# Side-chain requirements of a minibinder against a RelE/ParE family toxin

The surface covered by the binder combines an exposed phenylalanine, methionine and tryptophan with polar loops and a strand bearing positive charges. It belongs to a RelE/ParE family toxin from a type II toxin-antitoxin system of Sphingomonas naphthae. All structures and outcomes described here are computed predictions, not experimental measurements.

Target sequence: MRIVWTGPAEADLGVTDDYWAQYSEESADAMLLRIHSAAAFLTGMPHAGQRLEDTAARKWTVRGTNYVLLYRVIGERLDILRVHHAAEDWRTFPE

Starting binder sequence: SLIEKLENIIEQLKVIKEMYDKLKAAAAKGDIEKAKVTLEQLIDAMENLADNMDDFLEDLKAQ

This is the structural model for those sequences.
Amino acid sequence: MRIVWTGPAEADLGVTDDYWAQYSEESADAMLLRIHSAAAFLTGMPHAGQRLEDTAARKWTVRGTNYVLLYRVIGERLDILRVHHAAEDWRTFPE
Amino acid sequence: SLIEKLENIIEQLKVIKEMYDKLKAAAAKGDIEKAKVTLEQLIDAMENLADNMDDFLEDLKAQ
């Protein structure tokens, strides 16, 4: 199964990288690795995510983070639509 | 609908069962590294299921 990162999802990865790079390059690399590893897992278990009502999209929370992958499955393609930071955590900054 | 939300939960349970079977198979073969990875993924799936069940409970409370 092939992973395709949409334009918005690629932009979300850039925002994520920029945010964590403020603390260290190591933190940013680690977070991106966790996100990419979650996407790779979904290629083996594409129905593991919660299906969103009235859409073909599913959501998957990346364990131990506040990131949620929004994705869909089209044949042999897994499209990552967004990499979203949960709204509650988005409003509370690390200190 | 409530039924669609229940079917969503059941689908996640079916995934968890499949992953548990893979964990058992790895353990039976003594493949410790595969067992560790599979268990981590199973825990991830269980946490996502718990979140989904919490969402369903909130919807029921709003009835």

The 63-residue binder presents two helices. Helix 1 follows the target's loop residues from Met45 to Glu53, while helix 2 lies against target Lys59, Trp60, Thr61 and Arg63. Both reach target Phe41. Each variant is made from the baseline, the best design so far, and compared with it. Residues belong to the binder unless assigned to the target.

## 1. Asp44Ala

Asp44, on helix 2, lies against target Trp60 and forms a salt bridge with target Arg63. The alanine variant scores above the starting design and becomes the baseline. Ala44 touches both residues without the salt bridge, suggesting that burying a carboxylate beside the indole ring costs more than the ion pair returns.

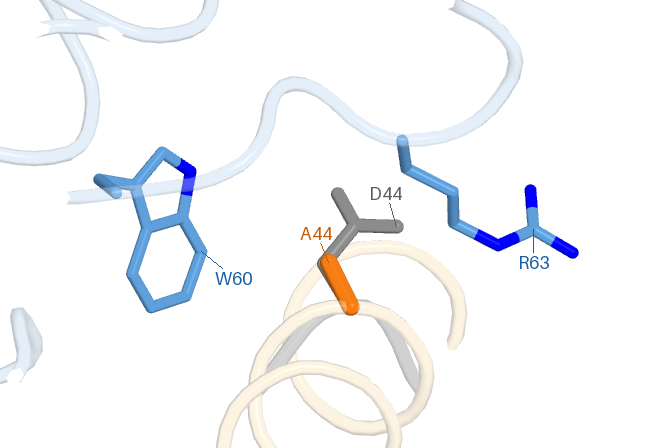
Asp44Ala beside target Trp60 and Arg63, with the old side chain gray, the new one orange and target residues blue. In every panel, a dashed line is a polar contact in that particular model; a bond that most other predictions lack is treated as absent in the text.

## 2. Glu4Lys + Glu47Gln + Asn48Tyr

Glu4 sits near the like-charged target Glu53, and Glu47 pairs with target Arg63. Asn48 contacts target Trp60 and hydrogen-bonds to the backbone of target Thr61. This variant ranks far lower and cannot be placed reliably on the target. Tyrosine may be too bulky for the asparagine's site, although the three effects are inseparable.

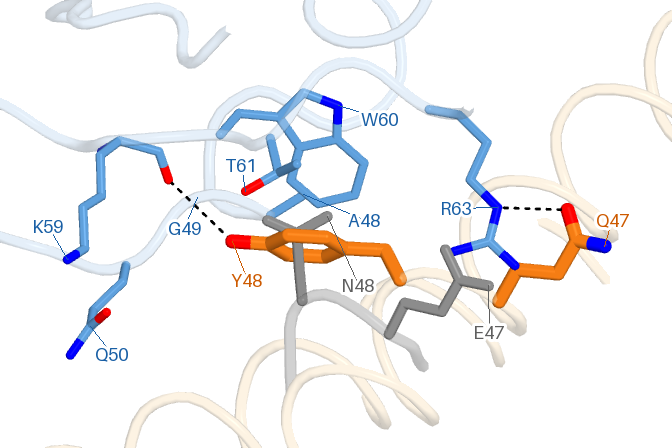
Asn48Tyr and Glu47Gln amid target residues including Trp60, Thr61 and Arg63.

## 3. Glu11Ser

On helix 1, Glu11 rests against target His47 and forms a salt bridge with target Arg58. Serine scores below the baseline. It gains a hydrogen bond to the backbone of target His47, which apparently does not make up for the lost charge pair.

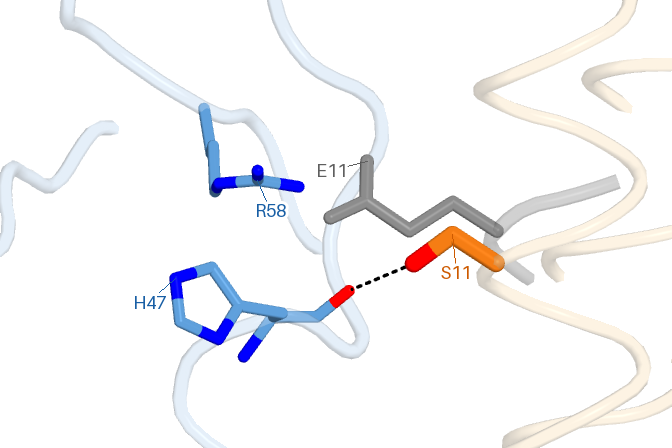
Glu11Ser with target His47 and Arg58.

## 4. Val15Ser + Glu18Phe + Asn48Ser

Val15 and Glu18 both contact target Met45, with Val15 also reaching target Ala48, while Asn48 bonds to the target strand. The combination falls far below the baseline, and its binding mode is uncertain. Serine plausibly offers too little nonpolar surface at position 15 and too little reach at 48.

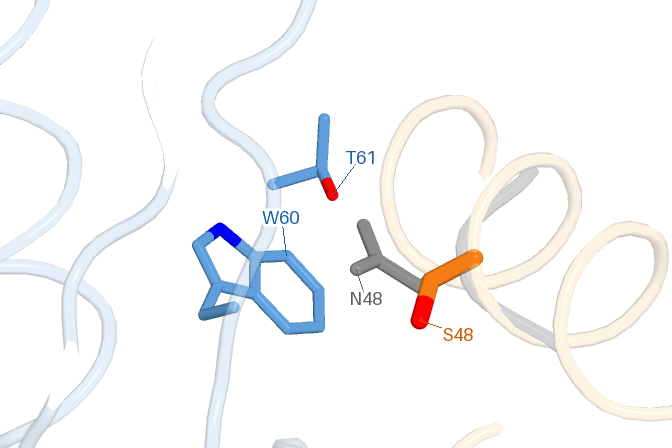
Asn48Ser near target Trp60 and Thr61, with the variant overlaid on the baseline's pose.

## 5. Glu11Val + Lys22Arg + Gln41Met

Glu11 pairs with target Arg58, Lys22 grazes target Met45, and Gln41 lies against target Phe41. The variant ranks lower. Val11 still meets target His47, Arg22 brushes target Gly44 and Met45, and Met41 keeps the phenylalanine contact. As with Glu11Ser, the missing salt bridge is a likely cause.

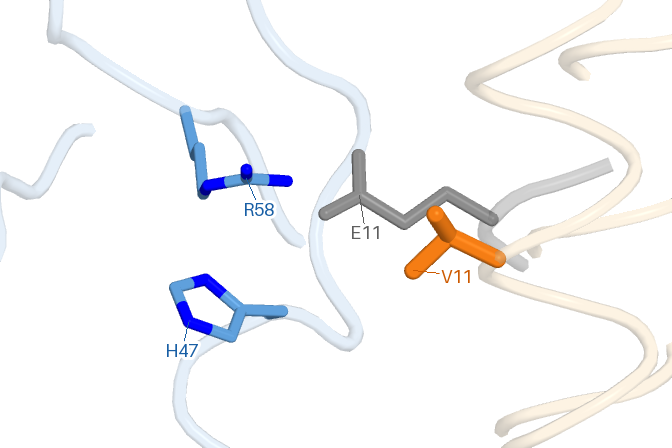
Glu11Val with target His47 and Arg58.

## 6. Lys5Arg + Asn52Arg

Lys5 makes marginal contact with target Glu53, and Asn52, on helix 2, hydrogen-bonds to target Gln50. With both arginines, the design scores far below the baseline. Arg5 has no consistent partner, and Arg52 touches target Gln50 without the hydrogen bond. Asn8 also loses its contacts with target Gln50 and Arg51, so the added bulk or positive charge may displace helix 1 from this loop.

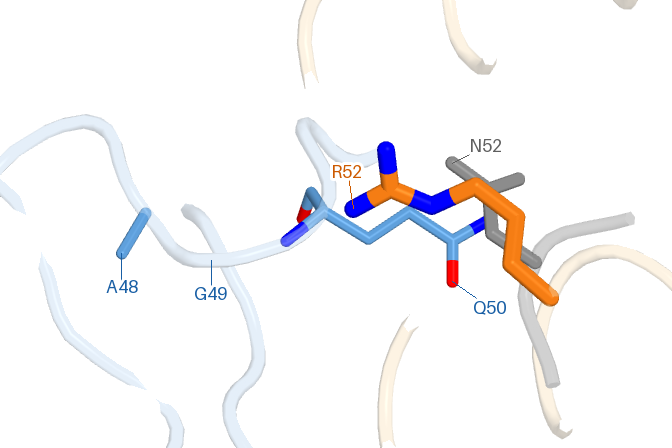
Asn52Arg beside target Ala48, Gly49 and Gln50.

## 7. Glu11Arg + Glu18Asp + Ala45Glu

Glu11 bridges to target Arg58, Glu18 contacts target Met45, and Ala45, on helix 2, just reaches target Trp60. The result ranks far lower, with no dependable model of the complex. Arg11 could repel target Arg58, and Glu45 would bring a charge against an aromatic surface. Either might account for the drop.

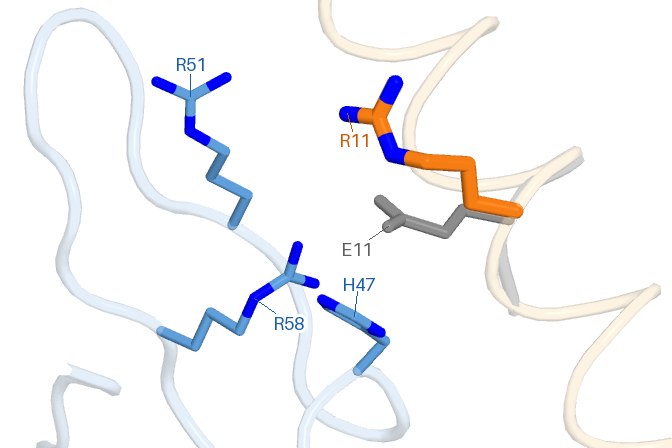
Glu11Arg near target His47, Arg51 and Arg58, with the variant overlaid on the baseline's pose.

## 8. Glu18Thr + Ala45Val

Glu18 lies along target Met45, while Ala45 only skims target Trp60. This pair scores above the baseline, and both substitutions are carried forward. Thr18 preserves the methionine contact, and Val45 now sits against target Phe41 and Trp60. Fuller hydrophobic packing is the likely benefit, though the valine is not tested alone.

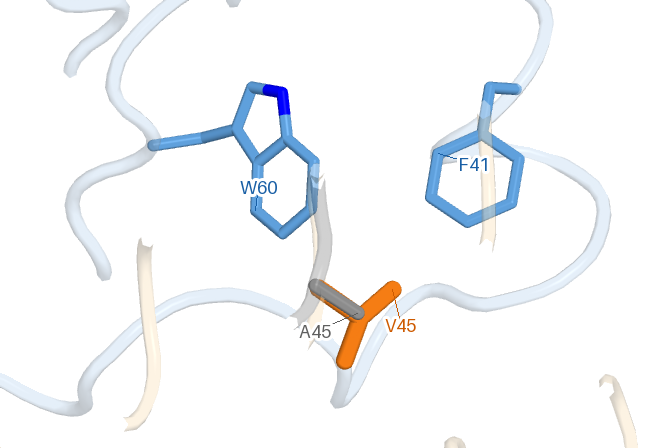
Ala45Val with target Phe41 and Trp60.

## 9. Lys22Met + Ala44Val + Asn48Gln

Lys22 contacts target Met45, Ala44 meets target Trp60 and Arg63, and Asn48 bonds to the backbone of target Thr61. Together the substitutions rank far lower. Met22 makes only slight contact, Val44 additionally reaches target Thr61, and Gln48 bonds instead to the backbone of target Ala48, which Gln12 releases. Val45 loses target Phe41, and Glu47 no longer rests against target Arg63, suggesting that the larger side chains unseat helix 2.

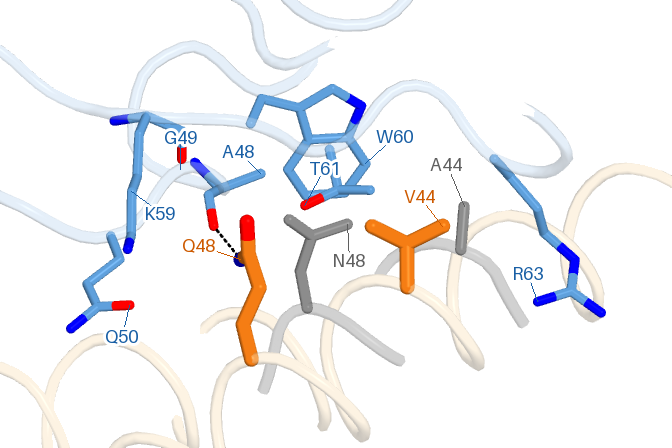
Asn48Gln and Ala44Val amid target residues including Ala48, Trp60, Thr61 and Arg63.

## 10. Ala44Ser + Glu47Asp + Asn48Gln

Ala44, Glu47 and Asn48 together cover target Trp60, Thr61 and Arg63. The variant scores far below the baseline. Ser44 and Gln48 retain their predecessors' contacts, including the backbone hydrogen bond, but the shorter Asp47 loses the salt bridge to target Arg63. Bridges from Lys5 to target Glu53 and from Asp55 to target Lys59 also disappear, so poorer charge pairing may contribute.

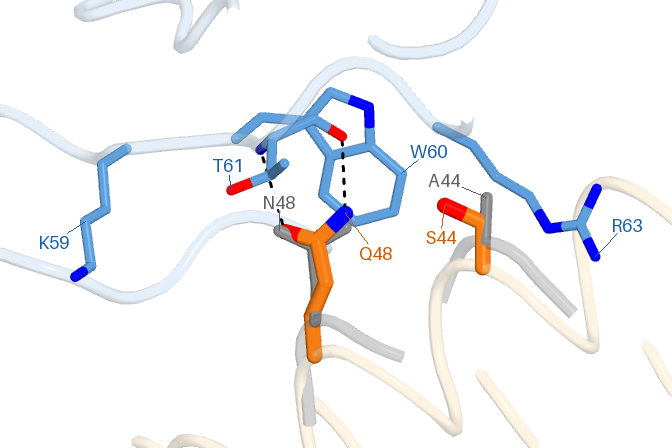
Asn48Gln and Ala44Ser with target Lys59, Trp60, Thr61 and Arg63.

## 11. Thr38Val

Thr38, on helix 2, has no persistent contact with the target. Valine ranks about level with the baseline and is not adopted. It finds no partner either, which probably explains the indifference.

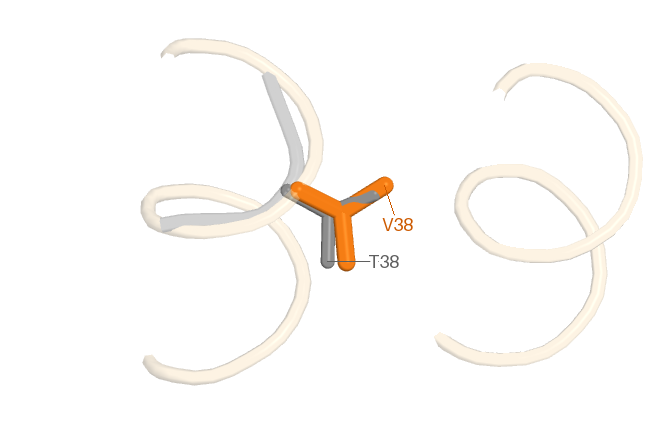
Thr38Val, with no target residue close enough to draw.

## 12. Asn8Asp + Met19Val + Leu49Ala

Asn8 touches target Gln50 and Arg51, hydrogen-bonding to the latter's backbone. Met19 contacts target Phe41 and Met45, while Leu49 has no regular target partner. The variant ranks higher and becomes the baseline.

Asp8 gives up the glutamine contact but keeps the backbone bond and adds a salt bridge to target Arg58. Val19 retains both hydrophobic partners, and Ala49 stays out of contact. Elsewhere, Ser1 loses a backbone hydrogen bond to target Glu53, Asp55 loses its bridge to target Lys59, and Glu4 is no longer near the like-charged target Asp54. The new ion pair plausibly helps, but no substitution is isolated.

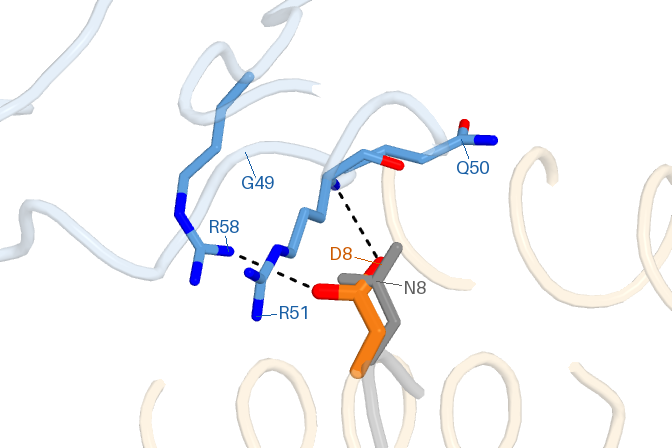
Asn8Asp with target Gly49, Gln50, Arg51 and Arg58.

## 13. Thr18Leu + Asn48Leu

Thr18 touches target Met45, and Asn48 sits against target Trp60 and Thr61. The two leucines score far below the baseline, leaving the binder's placement unresolved. Leucine is close to asparagine in size, but its side chain cannot hydrogen-bond to the target strand. This is a likely cause, though Leu18 may share in it.

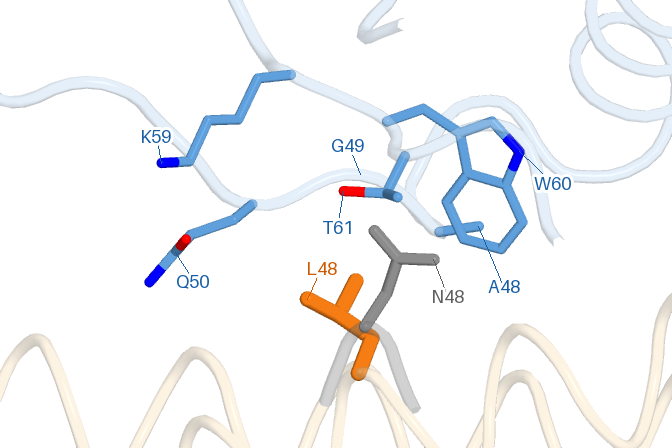
Asn48Leu amid target residues including Lys59, Trp60 and Thr61.

## 14. Ala27Ile + Leu57Lys

Neither Ala27, on helix 1, nor Leu57, on helix 2, consistently touches the target. The ranking is essentially unchanged, and the baseline stands. Both new residues remain off the interface. A salt bridge appears between Glu40 and target Arg63, without evident benefit.

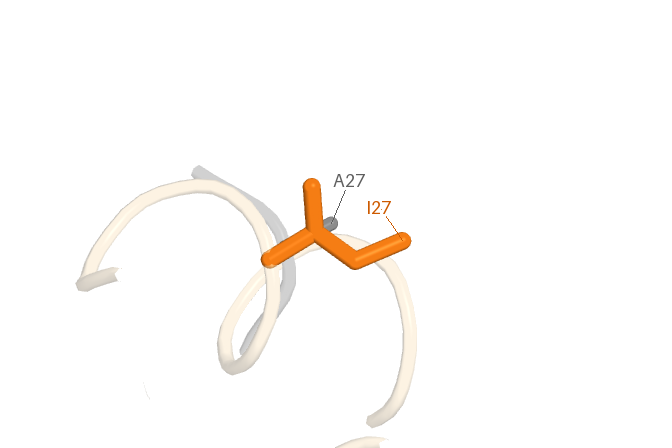
Ala27Ile, with no target residue near enough to show.

## 15. Ala50Gly

Ala50 lies on helix 2 without a lasting target contact. Glycine scores on a par with the baseline and is not kept. It also makes no steady contact, and its usual cost to helix stability does not register here.

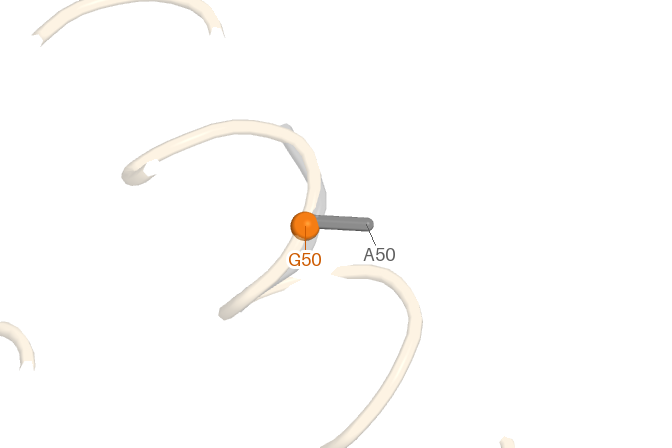
Ala50Gly, with no target residue within drawing range.

## 16. Val45Phe

Val45 fits against target Phe41 and Trp60. Phenylalanine ranks far lower, and no reliable bound arrangement emerges. A space that accepts alanine or valine is probably too small for an aromatic ring.

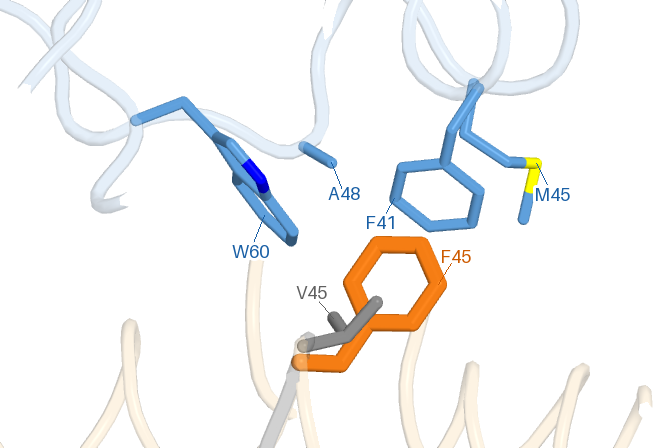
Val45Phe with target Phe41, Met45, Ala48 and Trp60.

## The final design and its interface

The best design is variant 12, which carries Asn8Asp + Glu18Thr + Met19Val + Asp44Ala + Ala45Val + Leu49Ala. It ranks far higher than the starting design, and its interface is predicted with confidence.

Final binder sequence: SLIEKLEDIIEQLKVIKTVYDKLKAAAAKGDIEKAKVTLEQLIAVMENAADNMDDFLEDLKAQ

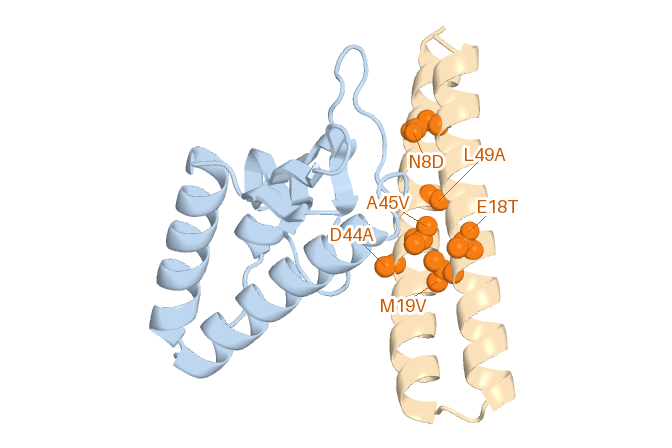
The final complex, with the target pale blue, the binder pale orange and side chains that differ from the start as orange spheres.

The predictions favor compact, nonpolar side chains over target Phe41, Met45 and Trp60: valine at positions 15, 19 and 45 and alanine at 44, bordered by Thr18, Lys22 and Gln41. Around this patch they favor acids facing arginines, with Asp8 and Glu11 at target Arg58 and Glu47 at target Arg63. Single substitutions support the choices at 11 and 44 most directly.

Hydrogen bonds complete the modelled interface. Asp8, Gln12 and Asn48 engage the target backbone at Arg51, Ala48 and Thr61, respectively, while Asn52 and Asp55 engage target Gln50. Asparagine is the safest choice at 48, since every variant replacing it ranks far lower, although each carries other substitutions too.

The predictions argue against aspartate at 44, an aromatic ring at 45 and loss of the acid at 11. More tentatively, they disfavor a charge at 45, a shortened or neutral side chain at 47, and arginine at 52.